# Minibinder swaps against a bacterial zinc/iron-chelating domain-containing protein

The target is a bacterial zinc/iron-chelating domain-containing protein.

Target sequence: MKQKRECRRCGTCCKKGGPALHEEDKVLIDNGTISLHNLVTVRRGEPAFHPRRHEAEPVGHEFVKVGGKKGSWECIFYDAAHSACVIHQNRPLECRLLECWDTAAIEKITGKNCLERFDILPDNSPIKDIIVLHEEVCSAWRACTLLNELPAGMPQQEIQEQLSGMMRQDLEIRDSAVVRFRLSLQEELFYFGRPLFQVLHHAHLHVHFHGGTLHLEIIPPRS

Starting binder sequence: MSLGEILESLIAAIRESKNKDKRVLVSFARYVLEFYSDDNDEELADLVKELKKLVKEFEEEEEKK

Predicted structure:
Amino acid sequence: MKQKRECRRCGTCCKKGGPALHEEDKVLIDNGTISLHNLVTVRRGEPAFHPRRHEAEPVGHEFVKVGGKKGSWECIFYDAAHSACVIHQNRPLECRLLECWDTAAIEKITGKNCLERFDILPDNSPIKDIIVLHEEVCSAWRACTLLNELPAGMPQQEIQEQLSGMMRQDLEIRDSAVVRFRLSLQEELFYFGRPLFQVLHHAHLHVHFHGGTLHLEIIPPRS
Amino acid sequence: MSLGEILESLIAAIRESKNKDKRVLVSFARYVLEFYSDDNDEELADLVKELKKLVKEFEEEEEKK
């Protein structure tokens, strides 16, 4: 057997983003090691980095991950001043399986048995109805499909109008929930994932104002 | 469009907007402040401070209603 190595706490992997949570990581949420404001939901259809292919691609199934620090993708639990993970002894499964020198173990579990929002929220949580409505009106899958596939027979102007409408409705639903449930911005990212304007950022997002009104427009890529 | 241009446009739009559009602008502004404008660029500092002030004023007005 080759000599087994251990994490040297260099922080390189933590700086590339936080881990996705798997079913066995639910105990870390239940015991308070990880709170909802530490989490971000990646919705079905969002582009996400694929470690094996080293490129972003649409997510096939929703998953919850540890969020990043303000203005970066660095894991929220990484303490750069001390080159250490503040929850090192209670790290999620992906962090325990990651071997920077050999990624075979983590690649075997990537995308499998990941936690979704409804695995974490109680059955009777009143915010679930708003989450369901949000997925119906502002689906990331539908928005990304419209942008990337440009459905045959639909004029580009109609695609743009639908994307702009979804982006506005997304922000309106989030604001309503934030007010009703007194959510922090970080909690909002768990409940609803990233806003569509951020998800669609890889398309050219045009922000302009008319009469003091914000207009969010996205230009679909050429087909 | 630079972050500075976005911040200036948001500030102007929030000051001019009313009702439902203002809530959407403030929602967008919160994301800009939290996730896109976290550097310590001195050129942007005054704009960030002004935008934070407008967001707080809006939030306080909504709590009174």

All structures and binding outcomes here are computed, and none comes from a measurement.

## E63A

The E63A mutant leaves predicted binding about the same. Neither glutamate nor alanine at this position in binder helix 3 makes lasting contact with the target. The starting design remains the running best.

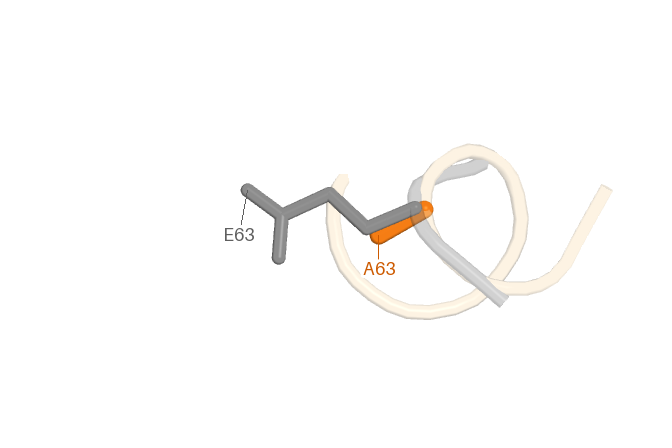
E63A, with the old side chain gray and the new one orange; target residues, otherwise blue, are too distant to be drawn. Each close-up shows one of several predicted models, with close polar atoms joined by dashes; the text goes by what most predictions agree on, which may be fewer bonds.

## D21S

D21S is predicted to be tolerated, with no gain, and is not kept. In binder helix 2, Asp21 hydrogen-bonds to target Thr213, a contact serine lacks. That bond may be dispensable, or offset by new ones from binder Met1 and Ser9 to target His206 and Phe209.

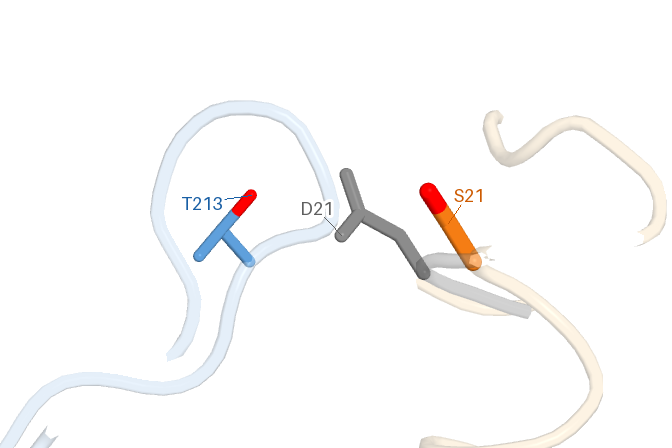
D21S beside target Thr213.

## Y31V and E34M

Together, Y31V and E34M are predicted to impair binding. In binder helix 2, Tyr31 hydrogen-bonds to target Arg174 and Glu188 and lies against Leu185, Pro195 and Phe197, while binder Glu34 hydrogen-bonds to target Gln186. The mutant cannot be placed reliably on the target. Valine lacks tyrosine's reach and hydroxyl, a plausible cause, although the swaps are not separated.

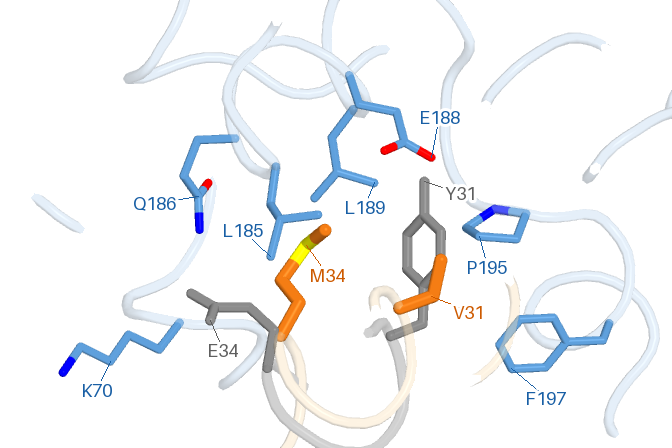
Y31V and E34M among target Lys70, Leu185, Gln186, Glu188 and Phe197.

## L10E and Y36F

The mutant carrying L10E and Y36F is a poorer predicted binder. Leu10, in binder helix 1, rests against target Phe209, whereas binder Tyr36 only grazes target Phe197 and Gln198. A charge beside Phe209 may be costly, but the mutant's placement is uncertain and either swap could be responsible.

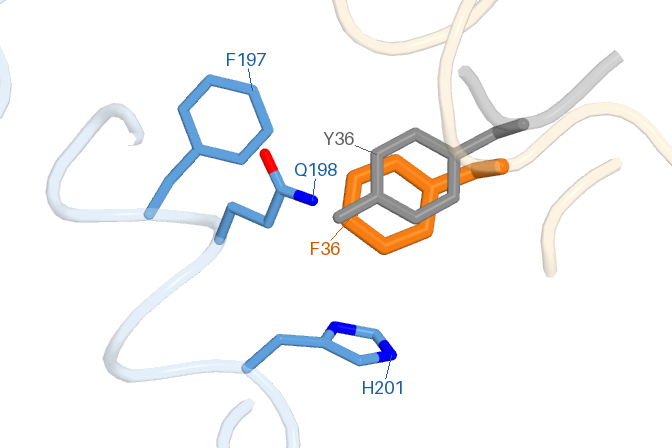
Y36F near target Phe197, Gln198 and His201.

## L10I and E34A

Combining L10I with E34A is neutral in the calculation, and neither is kept. Binder Ile10 loses leucine's contact with target Phe209. Binder Ala34 trades contacts with target Lys70, Leu185 and Gln186 for a hydrogen bond between its backbone and that of target Gly71. Neither original side chain appears essential.

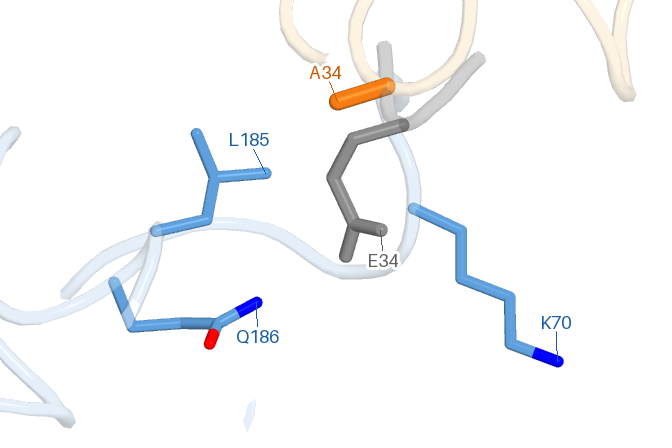
E34A with target Lys70, Leu185 and Gln186.

## E34R

E34R is strongly favored by the calculation and becomes the running best. Binder Arg34 lies along target Leu185 and Gln186, without glutamate's hydrogen bond to Gln186 or contact with Lys70. Elsewhere, binder Ser27 gains a hydrogen bond to the backbone of target Leu171, and binder Ala13 meets target Gly212. Arginine may let the helix seat better, though its own contacts do not explain so large a gain.

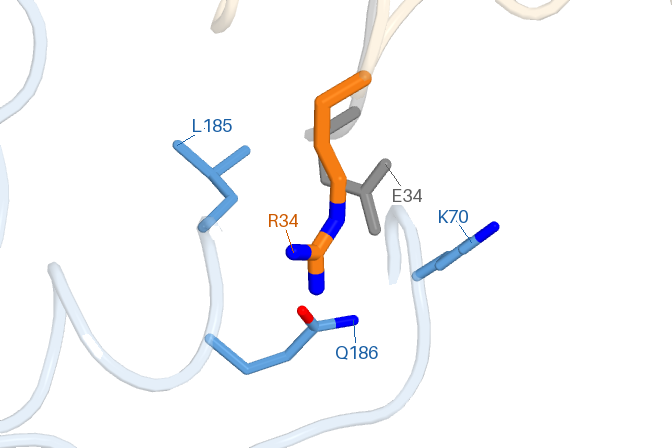
E34R with target Lys70, Leu185 and Gln186.

## N19G

The calculation disfavors N19G. Neither residue holds a target contact, but the bond from binder Ser27 to target Leu171 disappears amid other shifts. Flexible glycine may loosen binder helix 2, in which it sits.

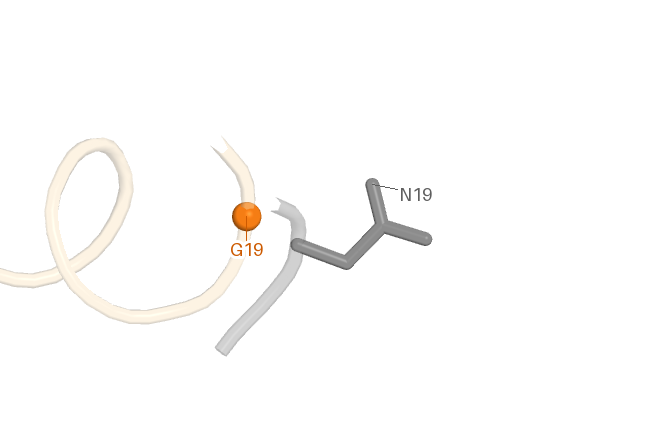
N19G, with no target residue near enough to draw.

## S37V and E63A

S37V with E63A is predicted to improve binding, and both join the running best. In a binder loop, Val37 brushes target Lys70, where serine had no stable contact. Lys70 also gains a salt bridge with binder Asp39, a hydrogen bond to the backbone of binder Leu33 and contact with binder Arg34. Since E63A alone was neutral earlier, S37V is the likelier contributor, perhaps by repositioning the loop.

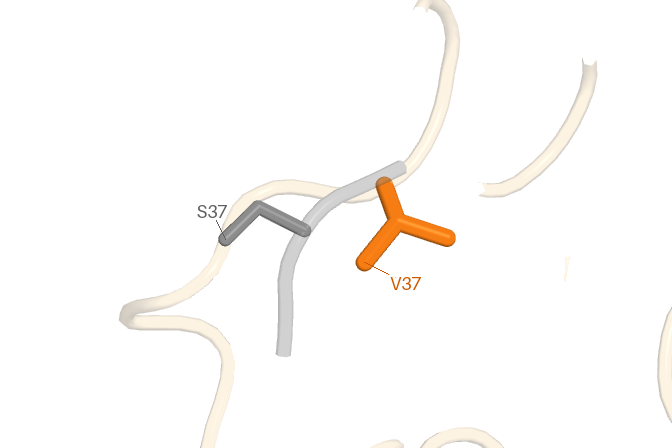
S37V, with no target residue near enough to draw.

## L25P and F35Q

L25P plus F35Q is predicted to be severely damaging. Binder position 25 shifts from target Leu214 to Phe209 and Gly212. Binder Phe35 contacts target Leu189 and Gln198, whereas glutamine only skims Gly71 and Gln198. Proline probably distorts helix 2 and glutamine removes nonpolar surface, but their shares of the loss are unknown.

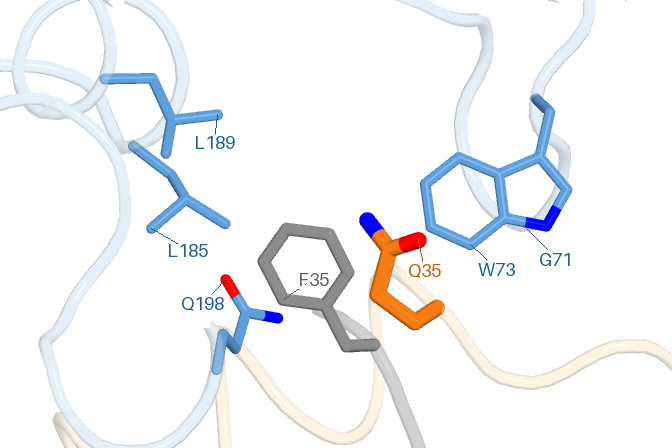
F35Q among target Gly71, Trp73, Leu185, Leu189 and Gln198.

## R34E

The reverse swap, R34E, gives a poorer predicted binder, so Arg34 stays. Both side chains touch target Lys70 and Leu185, while binder Leu25 moves from target Leu214 to Phe209. Simple charge pairing would favor glutamate beside lysine, so the preference for arginine, now seen in two backgrounds, may be indirect.

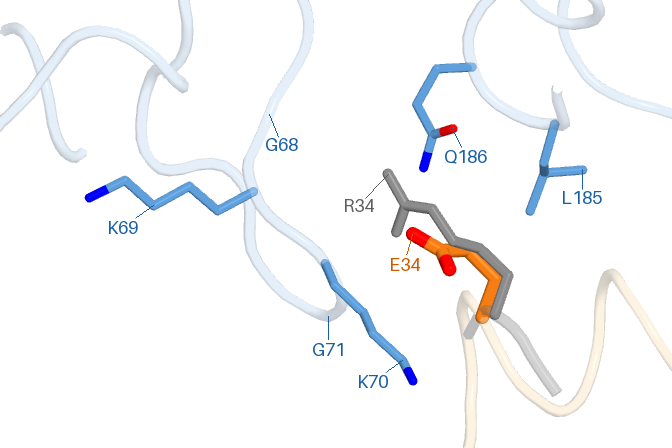
R34E beside target Gly68 to Gly71, Leu185 and Gln186.

## S27K and F58Y

The calculation strongly disfavors S27K with F58Y. Binder Lys27 forms a salt bridge with target Glu188 but lacks serine's bond to the Leu171 backbone, and binder Arg30 loses its salt bridge to target Asp175. In binder helix 3, Tyr58 gives up phenylalanine's faint contact with that aspartate. Crowding by lysine is plausible, though Tyr58 may contribute.

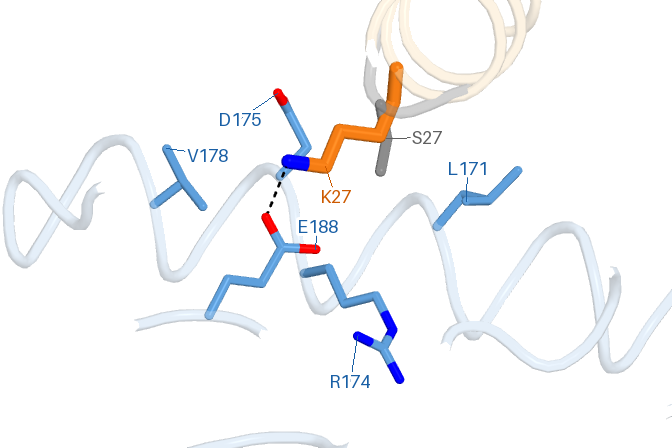
S27K among target Leu171, Arg174, Asp175, Val178 and Glu188.

## Y31N and E62R

Y31N and E62R yield a far poorer predicted binder. Binder Asn31 still reaches target Glu188, Pro195 and Phe197, but not Arg174, Leu185 or Leu189. In helix 3, binder Arg62 keeps the contact with target Val179 and pairs with target Asp175, which loses its bridge to binder Arg30. An underfilled tyrosine site and competition for Asp175 could both matter.

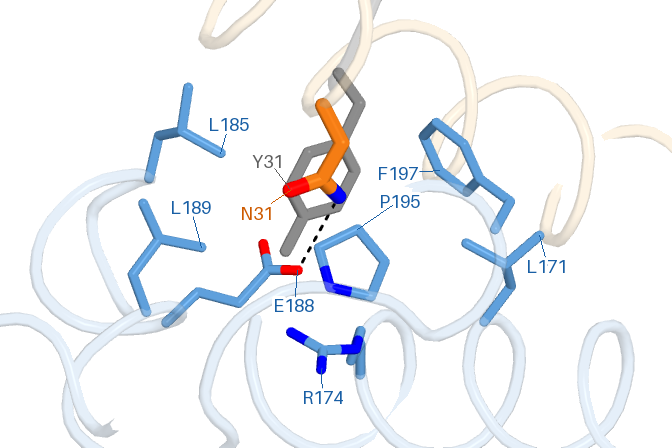
Y31N among target Arg174, Leu185, Glu188, Leu189, Pro195 and Phe197.

## K20T and F28W

Pairing K20T with F28W is predicted to impair binding greatly. In binder helix 2, Lys20 scarcely reaches target Glu172, while binder Phe28 nestles against target Phe197, Val207 and Leu214. Tryptophan may be too large for this hydrophobic patch, but the swaps are not isolated and the mutant has no dependable bound model.

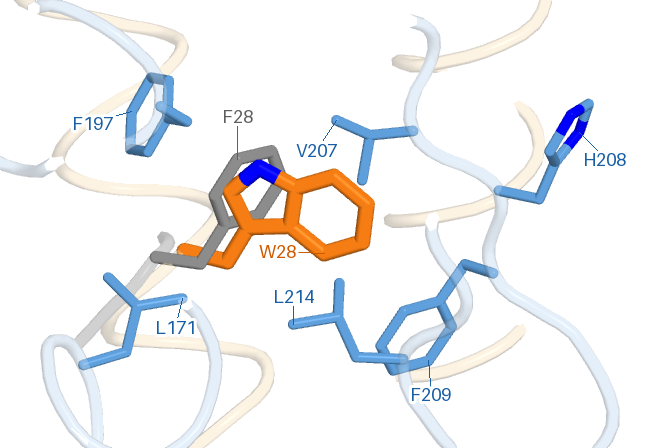
F28W among target Leu171, Phe197, Val207, Phe209 and Leu214.

## S27M

On its own, S27M is predicted to be highly damaging. Binder Met27 presses against target Arg174 and Asp175 instead of bonding to the Leu171 backbone, and binder Arg30 again loses its salt bridge. Together with the lysine mutant, this suggests that the site suits a small hydrogen-bonding side chain.

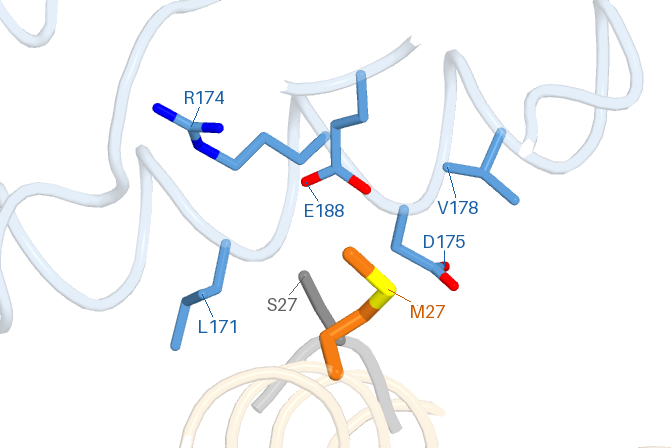
S27M among target Leu171, Arg174, Asp175, Val178 and Glu188.

## F58H

F58H is a much better predicted binder and becomes the running best. Where phenylalanine only grazes target Asp175, binder His58 sits against it and forms a hydrogen bond. Binder Arg23 also gains contact with target Glu172. A ring that can donate a hydrogen bond seems to suit the carboxylate, and geometry may matter too, since tyrosine made no such bond in the S27K mutant.

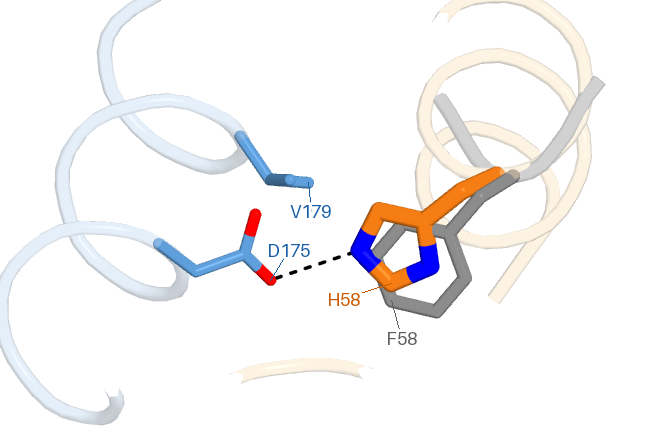
F58H beside target Asp175 and Val179.

## R30D

R30D is heavily disfavored by the calculation. In helix 2, binder Arg30 forms a salt bridge with target Asp175 and touches Val178. The mutant has no trustworthy placement, but aspartate probably turns that attraction into repulsion.

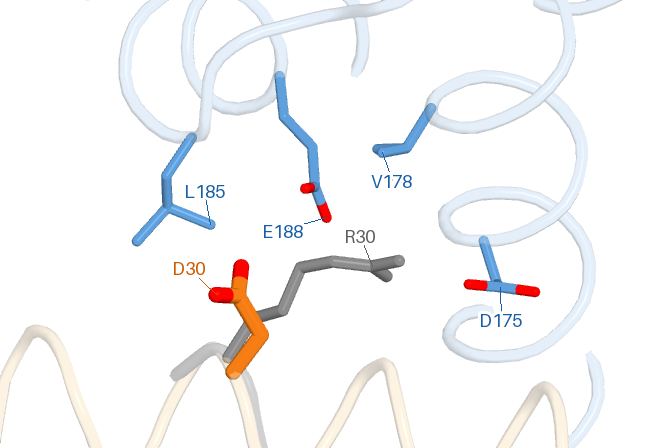
R30D laid onto the earlier design's pose, with target Asp175, Val178, Leu185 and Glu188.

## I6L

Predicted binding is essentially unchanged by I6L, which is not kept. Both side chains only brush target Phe209 from binder helix 1, consistent with a conservative swap at the edge of the interface.

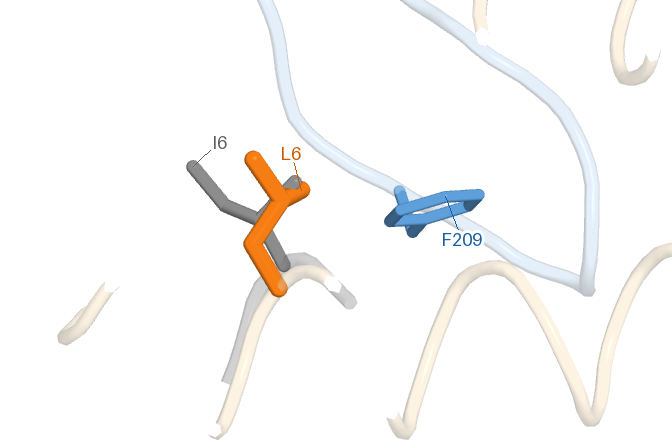
I6L beside target Phe209.

## The design with E34R, S37V, F58H and E63A

The overall best design carries these four swaps and is a far better predicted binder than the start, with a confidently modelled interface.

Final binder sequence: MSLGEILESLIAAIRESKNKDKRVLVSFARYVLRFYVDDNDEELADLVKELKKLVKEHEEEEAKK

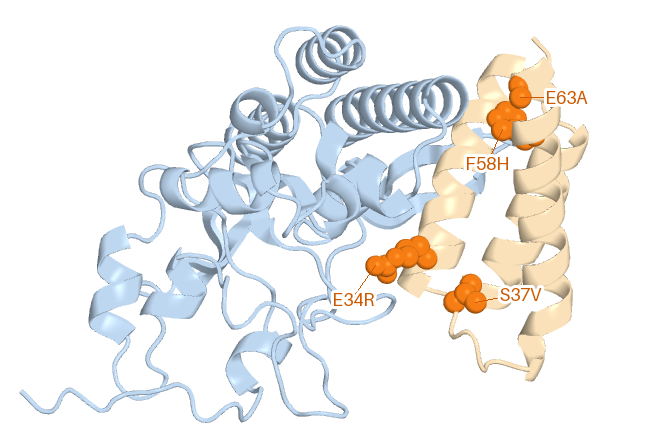
The final complex, with the target pale blue, the binder pale orange and side chains that differ from the start as orange spheres.

## What the predictions favor

Binder helix 2 carries most of the interface. The predictions favor keeping Phe28 against target Phe197, Val207 and Leu214, supported by nonpolar binder Val24 and Leu25. They also favor binder Tyr31, whose ring covers nonpolar surface while it hydrogen-bonds to target Arg174 and Glu188. The evidence for both aromatics comes from contacts and paired swaps.

Binder position 27 appears to need a small side chain, with serine bonding to the target backbone. Target Asp175 is best met by positive or hydrogen-donating partners, here binder Arg23, Arg30 and His58. Near target Lys70 and Leu185, the calculation prefers binder Arg34 and probably Val37, with binder Asp39 supplying a salt bridge.

The predictions argue against long side chains at binder position 27, an acid at 30 and glycine at 19. Less directly, they discourage a charge at 10, proline at 25, a larger ring at 28 and loss of the aromatic rings at 31 and 35.